Researcher: The target is the Veg protein from Bacillota: MPDYNAIGEIKDSLEQCVGKKIKLKANGGRKKVIEKEGILENTYPSLFIIRVDESSFSQRFTFNYADVLTKTVELTLIDDKQWNLAAK

The starting antibody Fv, numbered sequentially along each chain, is: VH: EVQLQQSGAELVKPGASVKISCKASGYTFILYDTNWVKQSRGKSLEWIGYIDPYNDETNYNQRFKGKATLTVDKSSSTAYIQLNSLTSEDSAVYYCARATLLNWGTMEYWGQGTSVTVSS VL: DIVMTQTTSSLSASLGDRVTISCRASQDIDNYLNWYQQKPDGTVKLLLYYASNLHSGVPSRFSGSGSGTDYSLTISNLEPEDIATYYCQQGDDTPYTFGGGTKLEIK

Here is the predicted structure of the unmutated complex.
Amino acid sequence: MPDYNAIGEIKDSLEQCVGKKIKLKANGGRKKVIEKEGILENTYPSLFIIRVDESSFSQRFTFNYADVLTKTVELTLIDDKQWNLAAK
Amino acid sequence: EVQLQQSGAELVKPGASVKISCKASGYTFILYDTNWVKQSRGKSLEWIGYIDPYNDETNYNQRFKGKATLTVDKSSSTAYIQLNSLTSEDSAVYYCARATLLNWGTMEYWGQGTSVTVSS
Amino acid sequence: DIVMTQTTSSLSASLGDRVTISCRASQDIDNYLNWYQQKPDGTVKLLLYYASNLHSGVPSRFSGSGSGTDYSLTISNLEPEDIATYYCQQGDDTPYTFGGGTKLEIK
Repeated sequence: MPDYNAIGEIKDSLEQCVGKKIKLKANGGRKKVIEKEGILENTYPSLFIIRVDESSFSQRFTFNYADVLTKTVELTLIDDKQWNLAAK
Repeated sequence: EVQLQQSGAELVKPGASVKISCKASGYTFILYDTNWVKQSRGKSLEWIGYIDPYNDETNYNQRFKGKATLTVDKSSSTAYIQLNSLTSEDSAVYYCARATLLNWGTMEYWGQGTSVTVSS
Repeated sequence: DIVMTQTTSSLSASLGDRVTISCRASQDIDNYLNWYQQKPDGTVKLLLYYASNLHSGVPSRFSGSGSGTDYSLTISNLEPEDIATYYCQQGDDTPYTFGGGTKLEIK
């Protein structure tokens, strides 16, 4: 039986980072790697959202917490003071 | 408190095998990759590989395939490295190191190191 | 493999000095650059990750900068406990690789 705390611990860690700047590195399918800096916009019971602001639009990437366990997405917290002002 | 406690120094003959343990405490063992790093005397650090204790998946530096085997025992929260067919070039200090929760390429906490000496 | 180069193998400095240790990658590593301190007794600790982020408990006199292929670690106001060898390491692509180290001595 998988450790029930695994998803919960990932979720708890990410909840503490809401609003902070984060680097994501993720498989985009077909061997495409997505590497973006963004804001951890929100966490929800089963998923979290990273917002990446481009010059004229915003992209949102949605991941399940299990995506961290399966190494589908790698996240790095960045010193965030400059980025939190743009949260929209 | 996160701790990685490694087994003691080994003095072995060429051709033998050795198994080094890295006992983890203070964290949920299955959430974090364990890396292994080699340091020959007076030289830099060399990454051997990691093991993901959640699913036993490994990633090896090609230079250590066939030389090193990484395993875990989840019930004792212990990671292992076995080194085979030892030569004098395998004499080094071997470290285990825990990755961060979200980033696997950053080695956050390190064991104290285990010295392996291969002598003829 | 990504080659990490620390061209300065040793430095000698005085207490209170400011030193900068350089690290160059053979390709763009997109700020996936970590710094480690190895004390003379062999103890290894993470200092900085993602080029400039201080690891928990690391004194603010340590700072990091750089991007792309060129990175540096700065230690301000050197203290006796800073006697160590400093390694950069890229975490962008496996195999993860380390620089050759820069040994800091206090004269």

Modeller: Every structure and effect here comes from computed predictions, not measurements.

Researcher: The first step combines heavy-chain L31I, Y32R and N55D with light-chain L54R. Of these positions, only L31 has steady contacts, against target A6 and E9. How would engagement change?

Modeller: Predicted engagement strengthens, making this the current lead. The pose shifts: I31 packs on target A6 and I10, and heavy-chain N103 gains a hydrogen bond to the target's L77 backbone. R32 and D55 make no steady contact, and R54 only grazes target D80. No single substitution can take the credit.

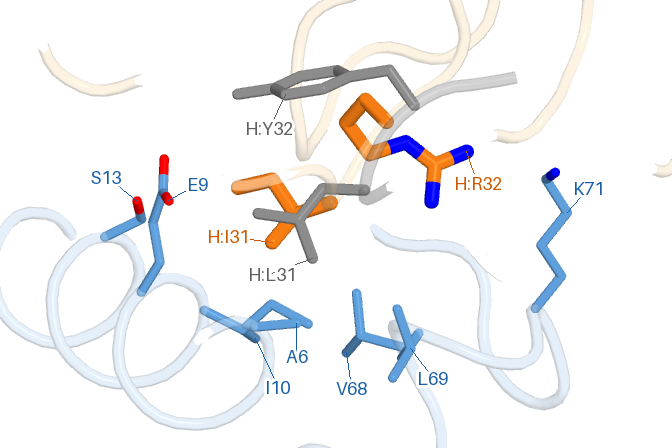
Heavy-chain L31I and Y32R near target A6, E9 and I10, with old side chains gray, new ones orange and target residues blue. Only one of the repeated predictions is pictured each time, with dashes for its possible hydrogen bonds; some don't hold up in repeat predictions, and the text doesn't count them.

Researcher: Heavy-chain Y54 rests against target L69. Which direction does binding move with Y54I?

Modeller: Downward, in the prediction, so Y54 stays. Isoleucine still reaches L69, but the pose shifts and heavy-chain I31 loses target I10. The broad ring may seat the antibody better.

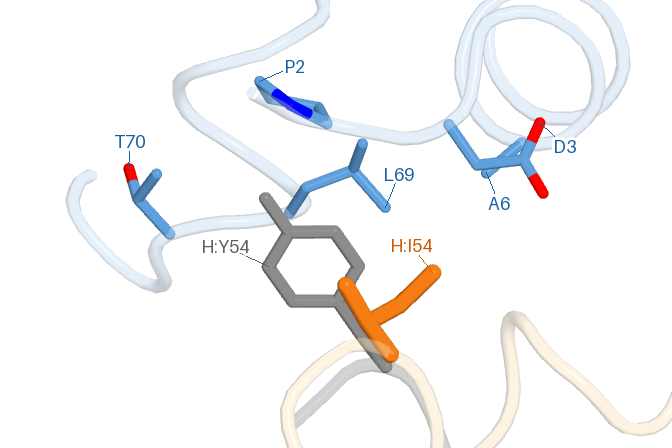
Heavy-chain Y54I near target L69 and T70.

Researcher: Heavy-chain L102, in CDR-H3, packs on target L14 and L75. Does L102G leave affinity intact?

Modeller: No, predicted affinity drops, and L102 is kept. Glycine makes a backbone hydrogen bond with target L75 as the pose shifts, but that probably cannot replace a side chain covering two hydrophobic leucines.

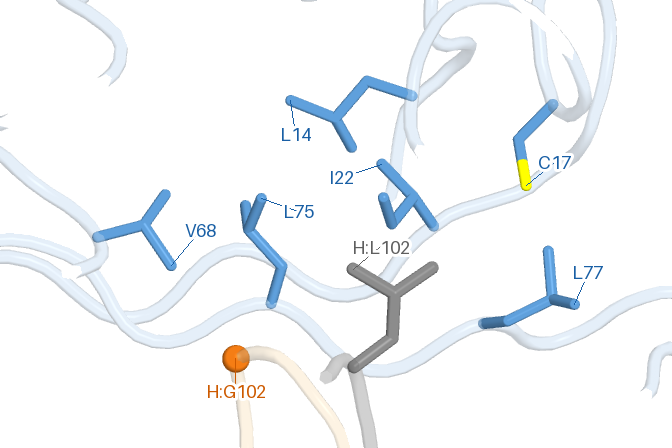
Heavy-chain L102G near target L14 and L75.

Researcher: Heavy-chain W104 lies against target K71, V73 and E74. Does the antibody bind better with W104K?

Modeller: Yes, it is predicted to, and this becomes the current lead. Lysine gives up that packing and sits near the like charge of target K25, while light-chain D30 is no longer close to the negative target E35. That might ease some repulsion, but the contacts don't really explain the gain.

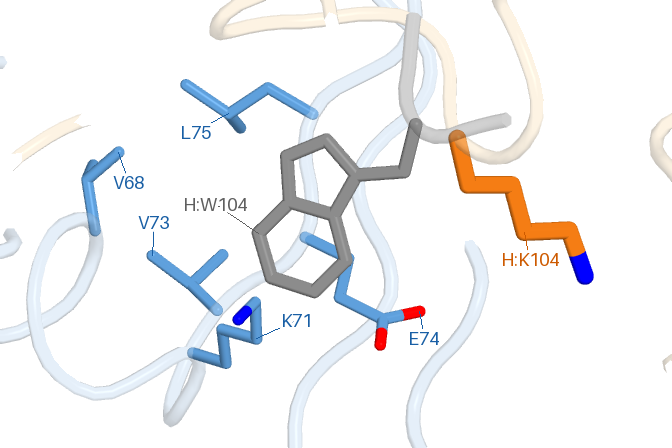
Heavy-chain W104K near target K71, V73 and E74.

Researcher: Light-chain N53 hydrogen-bonds to the backbone of target L77 and I78 and packs on D79. What happens to binding with N53W?

Modeller: Predicted binding decreases sharply, so N53 remains. The variant cannot be placed on the target with confidence. Tryptophan may be too bulky where a small amide meets the backbone.

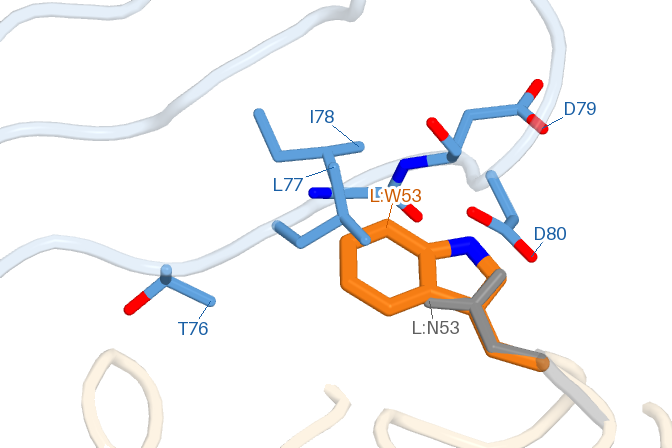
Light-chain N53W, overlaid on the earlier pose, near target L77, I78 and D79.

Researcher: Next come heavy-chain I30L, I31L, T34S and N103T. I30 touches target A6; I31 touches A6, E9, I10 and L69; T34 has no steady contact. N103 packs on target T76 and L77 and hydrogen-bonds to the L75 and L77 backbone. How would engagement change?

Modeller: Modelled engagement weakens greatly, and none is kept. Both new leucines lose target A6, and T103 retains only packing on T76. Either the looser helix contact or the missing hydrogen bonds could be responsible.

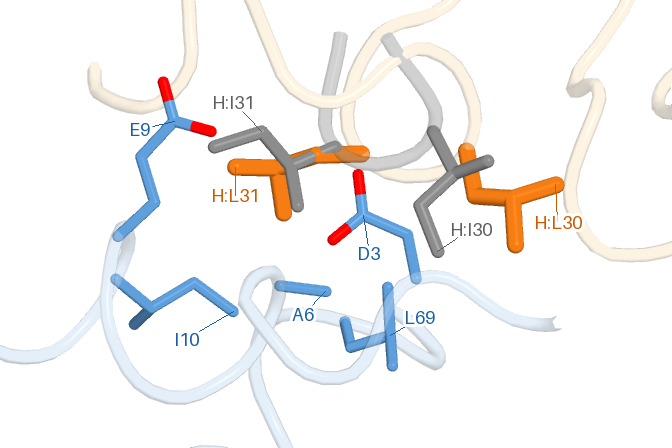
Heavy-chain I30L and I31L near target A6, E9 and I10.

Researcher: Back at light-chain N53, with its bonds to the target's L77 and I78 backbone, which way does N53Y move binding?

Modeller: Steeply downward in the prediction, so the current lead stands. Tyrosine keeps the I78 bond and packs on I78 and D79, but loses the L77 bond. Light-chain Y32 also loses its hydrogen bond to target T76. As with tryptophan, a large ring seems to disturb a close polar fit.

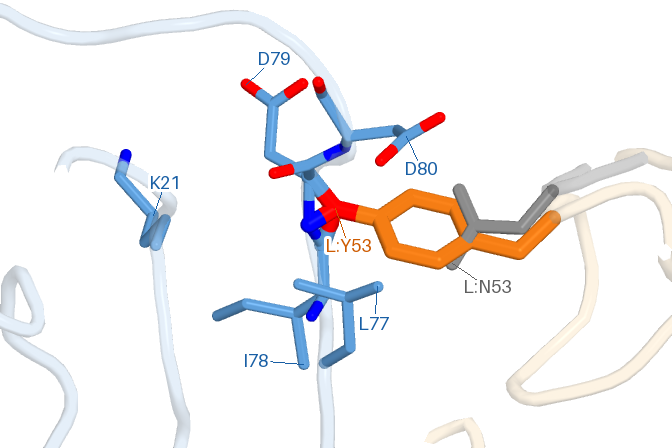
Light-chain N53Y near target L77, I78 and D79.

Researcher: Now take heavy-chain I30G and Y54T with light-chain Y49P and N53P. On the target, I30 touches A6, Y54 touches L69 and T70, Y49 skims L77 and D80, and N53 bonds to the L77 and I78 backbone. Is affinity intact?

Modeller: No, predicted affinity drops heavily, and all four are discarded. No reliable pose emerges. Smaller side chains could remove packing and prolines could distort the light chain around CDR-L2, but the effects cannot be separated.

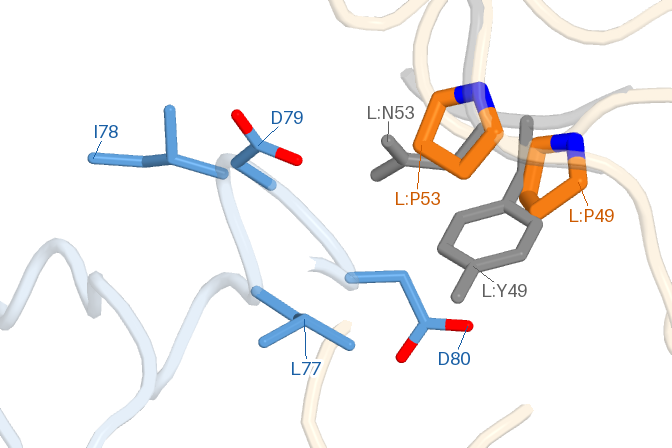
Light-chain Y49P and N53P, overlaid on the earlier pose, near target L77 to D80.

Researcher: Heavy-chain K104 has only that like-charge neighbour, target K25. Is binding better with K104T?

Modeller: No, it is predicted to be much worse, so K104 stays. Threonine makes no steady contact, and light-chain Y32 loses its hydrogen bond to target T76. Lysine fares better than both tryptophan and threonine, perhaps through an indirect effect on the loop; its own contacts don't show why.

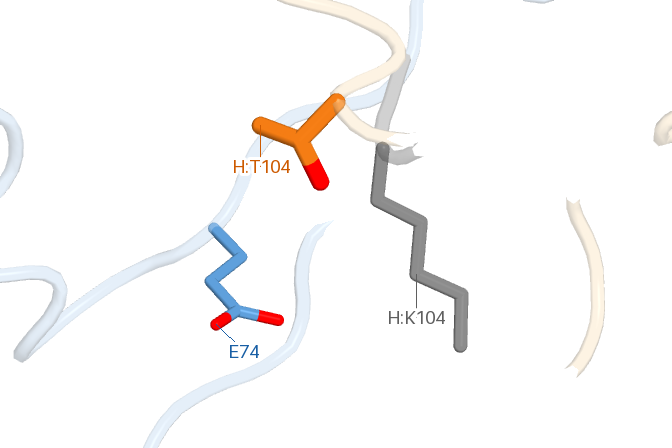
Heavy-chain K104T near target E74.

Researcher: Heavy-chain D52 forms a salt bridge with target K71. What happens with D52S?

Modeller: Computed binding decreases sharply, and D52 is retained. Serine hardly reaches K71, and heavy-chain T28 and I30 lose target A6. A neutral hydroxyl cannot balance the lysine's charge, which likely removes an anchor.

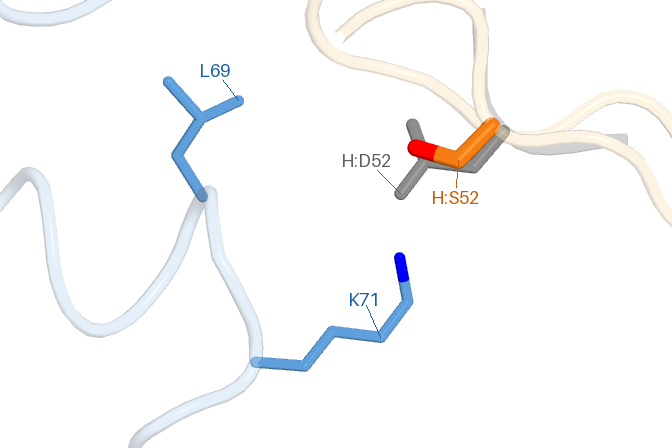
Heavy-chain D52S near target L69 and K71.

Researcher: The next step joins heavy-chain L102W with light-chain D30Q, Y32T and R54Y. On the target, L102 packs on L75, D30 forms a salt bridge with K23, Y32 packs on and hydrogen-bonds to T76, and R54 brushes D80. How would engagement change?

Modeller: Predicted engagement weakens greatly, leaving the current lead unchanged. W102 spreads across target S13, L14, V68, L75 and L77. However, Q30 loses the salt bridge, and T32 and Y54 make no steady contact. Heavy-chain D33 also loses its bridge to target K71, though heavy-chain E57 gains one. The losses may outweigh the added packing, but tryptophan cannot be judged separately.

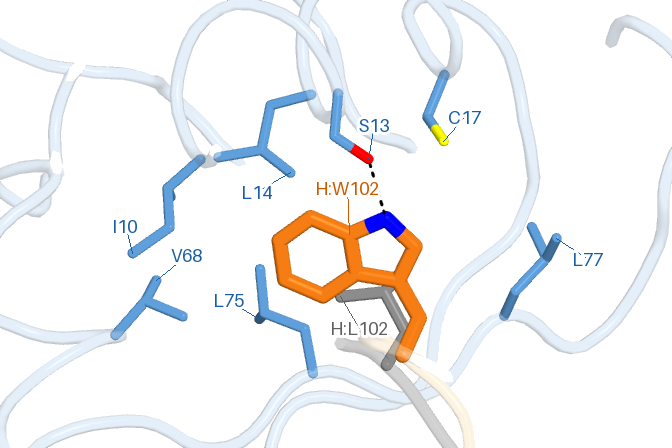
Heavy-chain L102W near target S13, L14, V68, L75 and L77.

Researcher: Heavy-chain L101 packs on target I10 and V68. Which direction does binding take with L101I?

Modeller: Upward, as modelled, giving a new current lead. Isoleucine keeps I10, while heavy-chain R32 now packs on target V68 and hydrogen-bonds to its backbone. Light-chain N53 loses its bond to target I78. Branching closer to the backbone may leave room for the arginine to settle in.

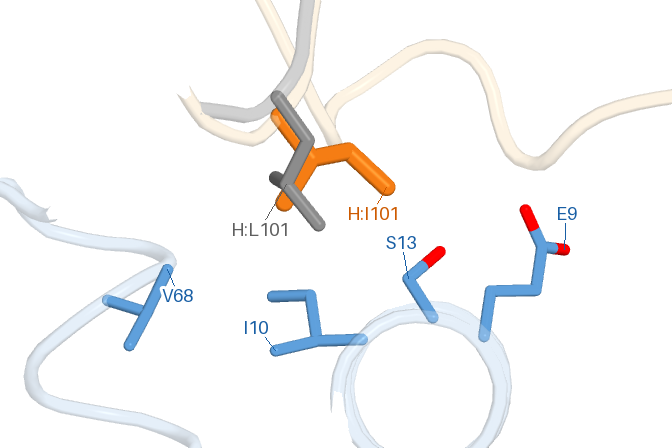
Heavy-chain L101I near target I10 and V68.

Researcher: Heavy-chain I31 sits against target A6, E9 and I10. Does I31M leave affinity intact?

Modeller: No, predicted affinity falls a long way, so I31 stays. Methionine only skims target D3, A6 and L69, and heavy-chain T28 loses its packing on target N5 and A6. A long, flexible side chain probably fits this helix less snugly than a compact one.

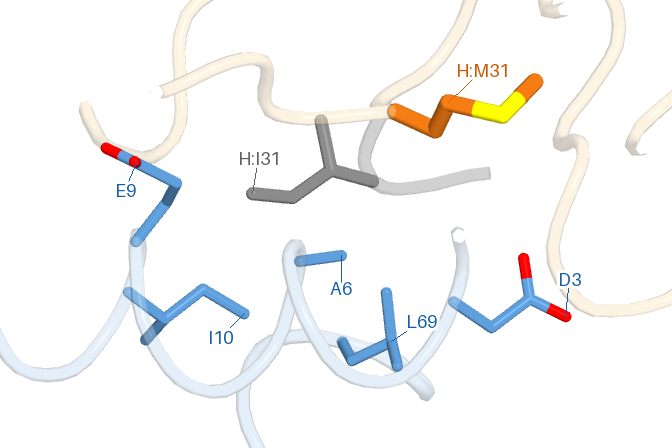
Heavy-chain I31M near target D3, A6, E9, I10 and L69.

Researcher: With heavy-chain I31 still on target A6, E9 and I10, does the reversion I31L bind better?

Modeller: No, worse in the prediction, and isoleucine is kept. Leucine touches the same residues, but heavy-chain R32 loses its packing on target V68 and its bond to the L69 backbone, and heavy-chain I101 loses target I10. Isoleucine's shape seems to help position its neighbours.

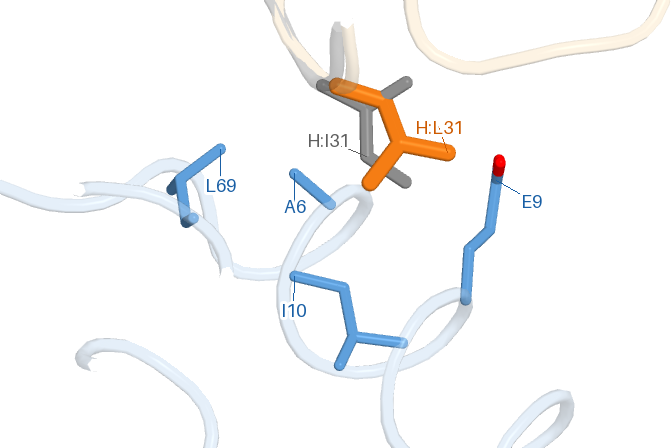
Heavy-chain I31L near target A6, E9 and I10.

Researcher: Heavy-chain N103 hydrogen-bonds to the backbone of target L75 and L77 and packs on T76 and L77. What happens with N103P?

Modeller: Predicted binding decreases sharply, with no trustworthy pose, so N103 stays. Proline has neither a backbone NH nor a side-chain amide, so it probably cannot pair with this target strand.

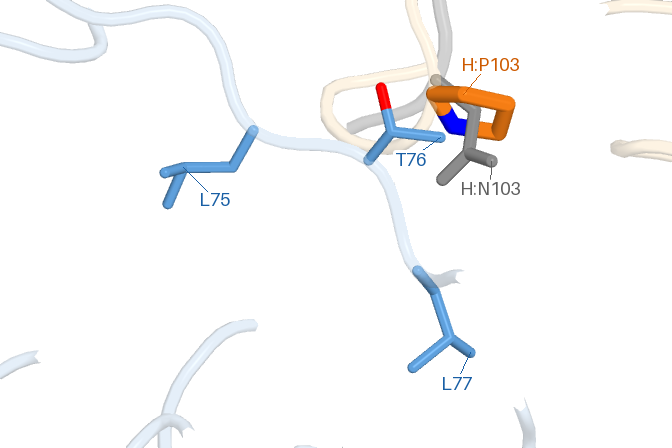
Heavy-chain N103P near target L75, T76 and L77.

Researcher: Which design comes out best overall?

Modeller: The one carrying heavy-chain L31I, Y32R, N55D, L101I and W104K with light-chain L54R. It is predicted to bind far better than the start, with a confidently modelled interface: VH: EVQLQQSGAELVKPGASVKISCKASGYTFIIRDTNWVKQSRGKSLEWIGYIDPYDDETNYNQRFKGKATLTVDKSSSTAYIQLNSLTSEDSAVYYCARATILNKGTMEYWGQGTSVTVSS VL: DIVMTQTTSSLSASLGDRVTISCRASQDIDNYLNWYQQKPDGTVKLLLYYASNRHSGVPSRFSGSGSGTDYSLTISNLEPEDIATYYCQQGDDTPYTFGGGTKLEIK

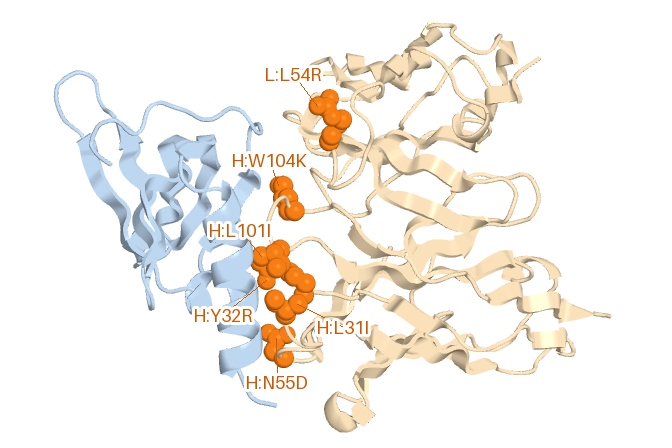
The final complex, with the target pale blue, the antibody pale orange and side chains that differ from the start as orange spheres.

Researcher: What does this target want from a binder?

Modeller: The predictions favor branched hydrophobic side chains against its helical face: isoleucines at heavy-chain 31 and 101 around target A6 and I10, and heavy-chain L102 on target L14 and L75. Beside target V68 and L69, they favor tyrosine at heavy-chain 54, with heavy-chain R32 bonding to the target backbone.

The target's L75 to L77 strand suits small amides that hydrogen-bond to its backbone, as heavy-chain N103 and light-chain N53 do, while light-chain Y32 and Y50 cover target T76. Target K71 pairs with the acidic heavy-chain D33 and D52, and target K23 with light-chain D30. Lysine is preferred at heavy-chain 104, for unclear reasons.

The predictions disfavor large rings at light-chain 53, proline at heavy-chain 103, methionine or leucine at heavy-chain 31, and losing either the side chain at heavy-chain 102 or the charge at heavy-chain 52.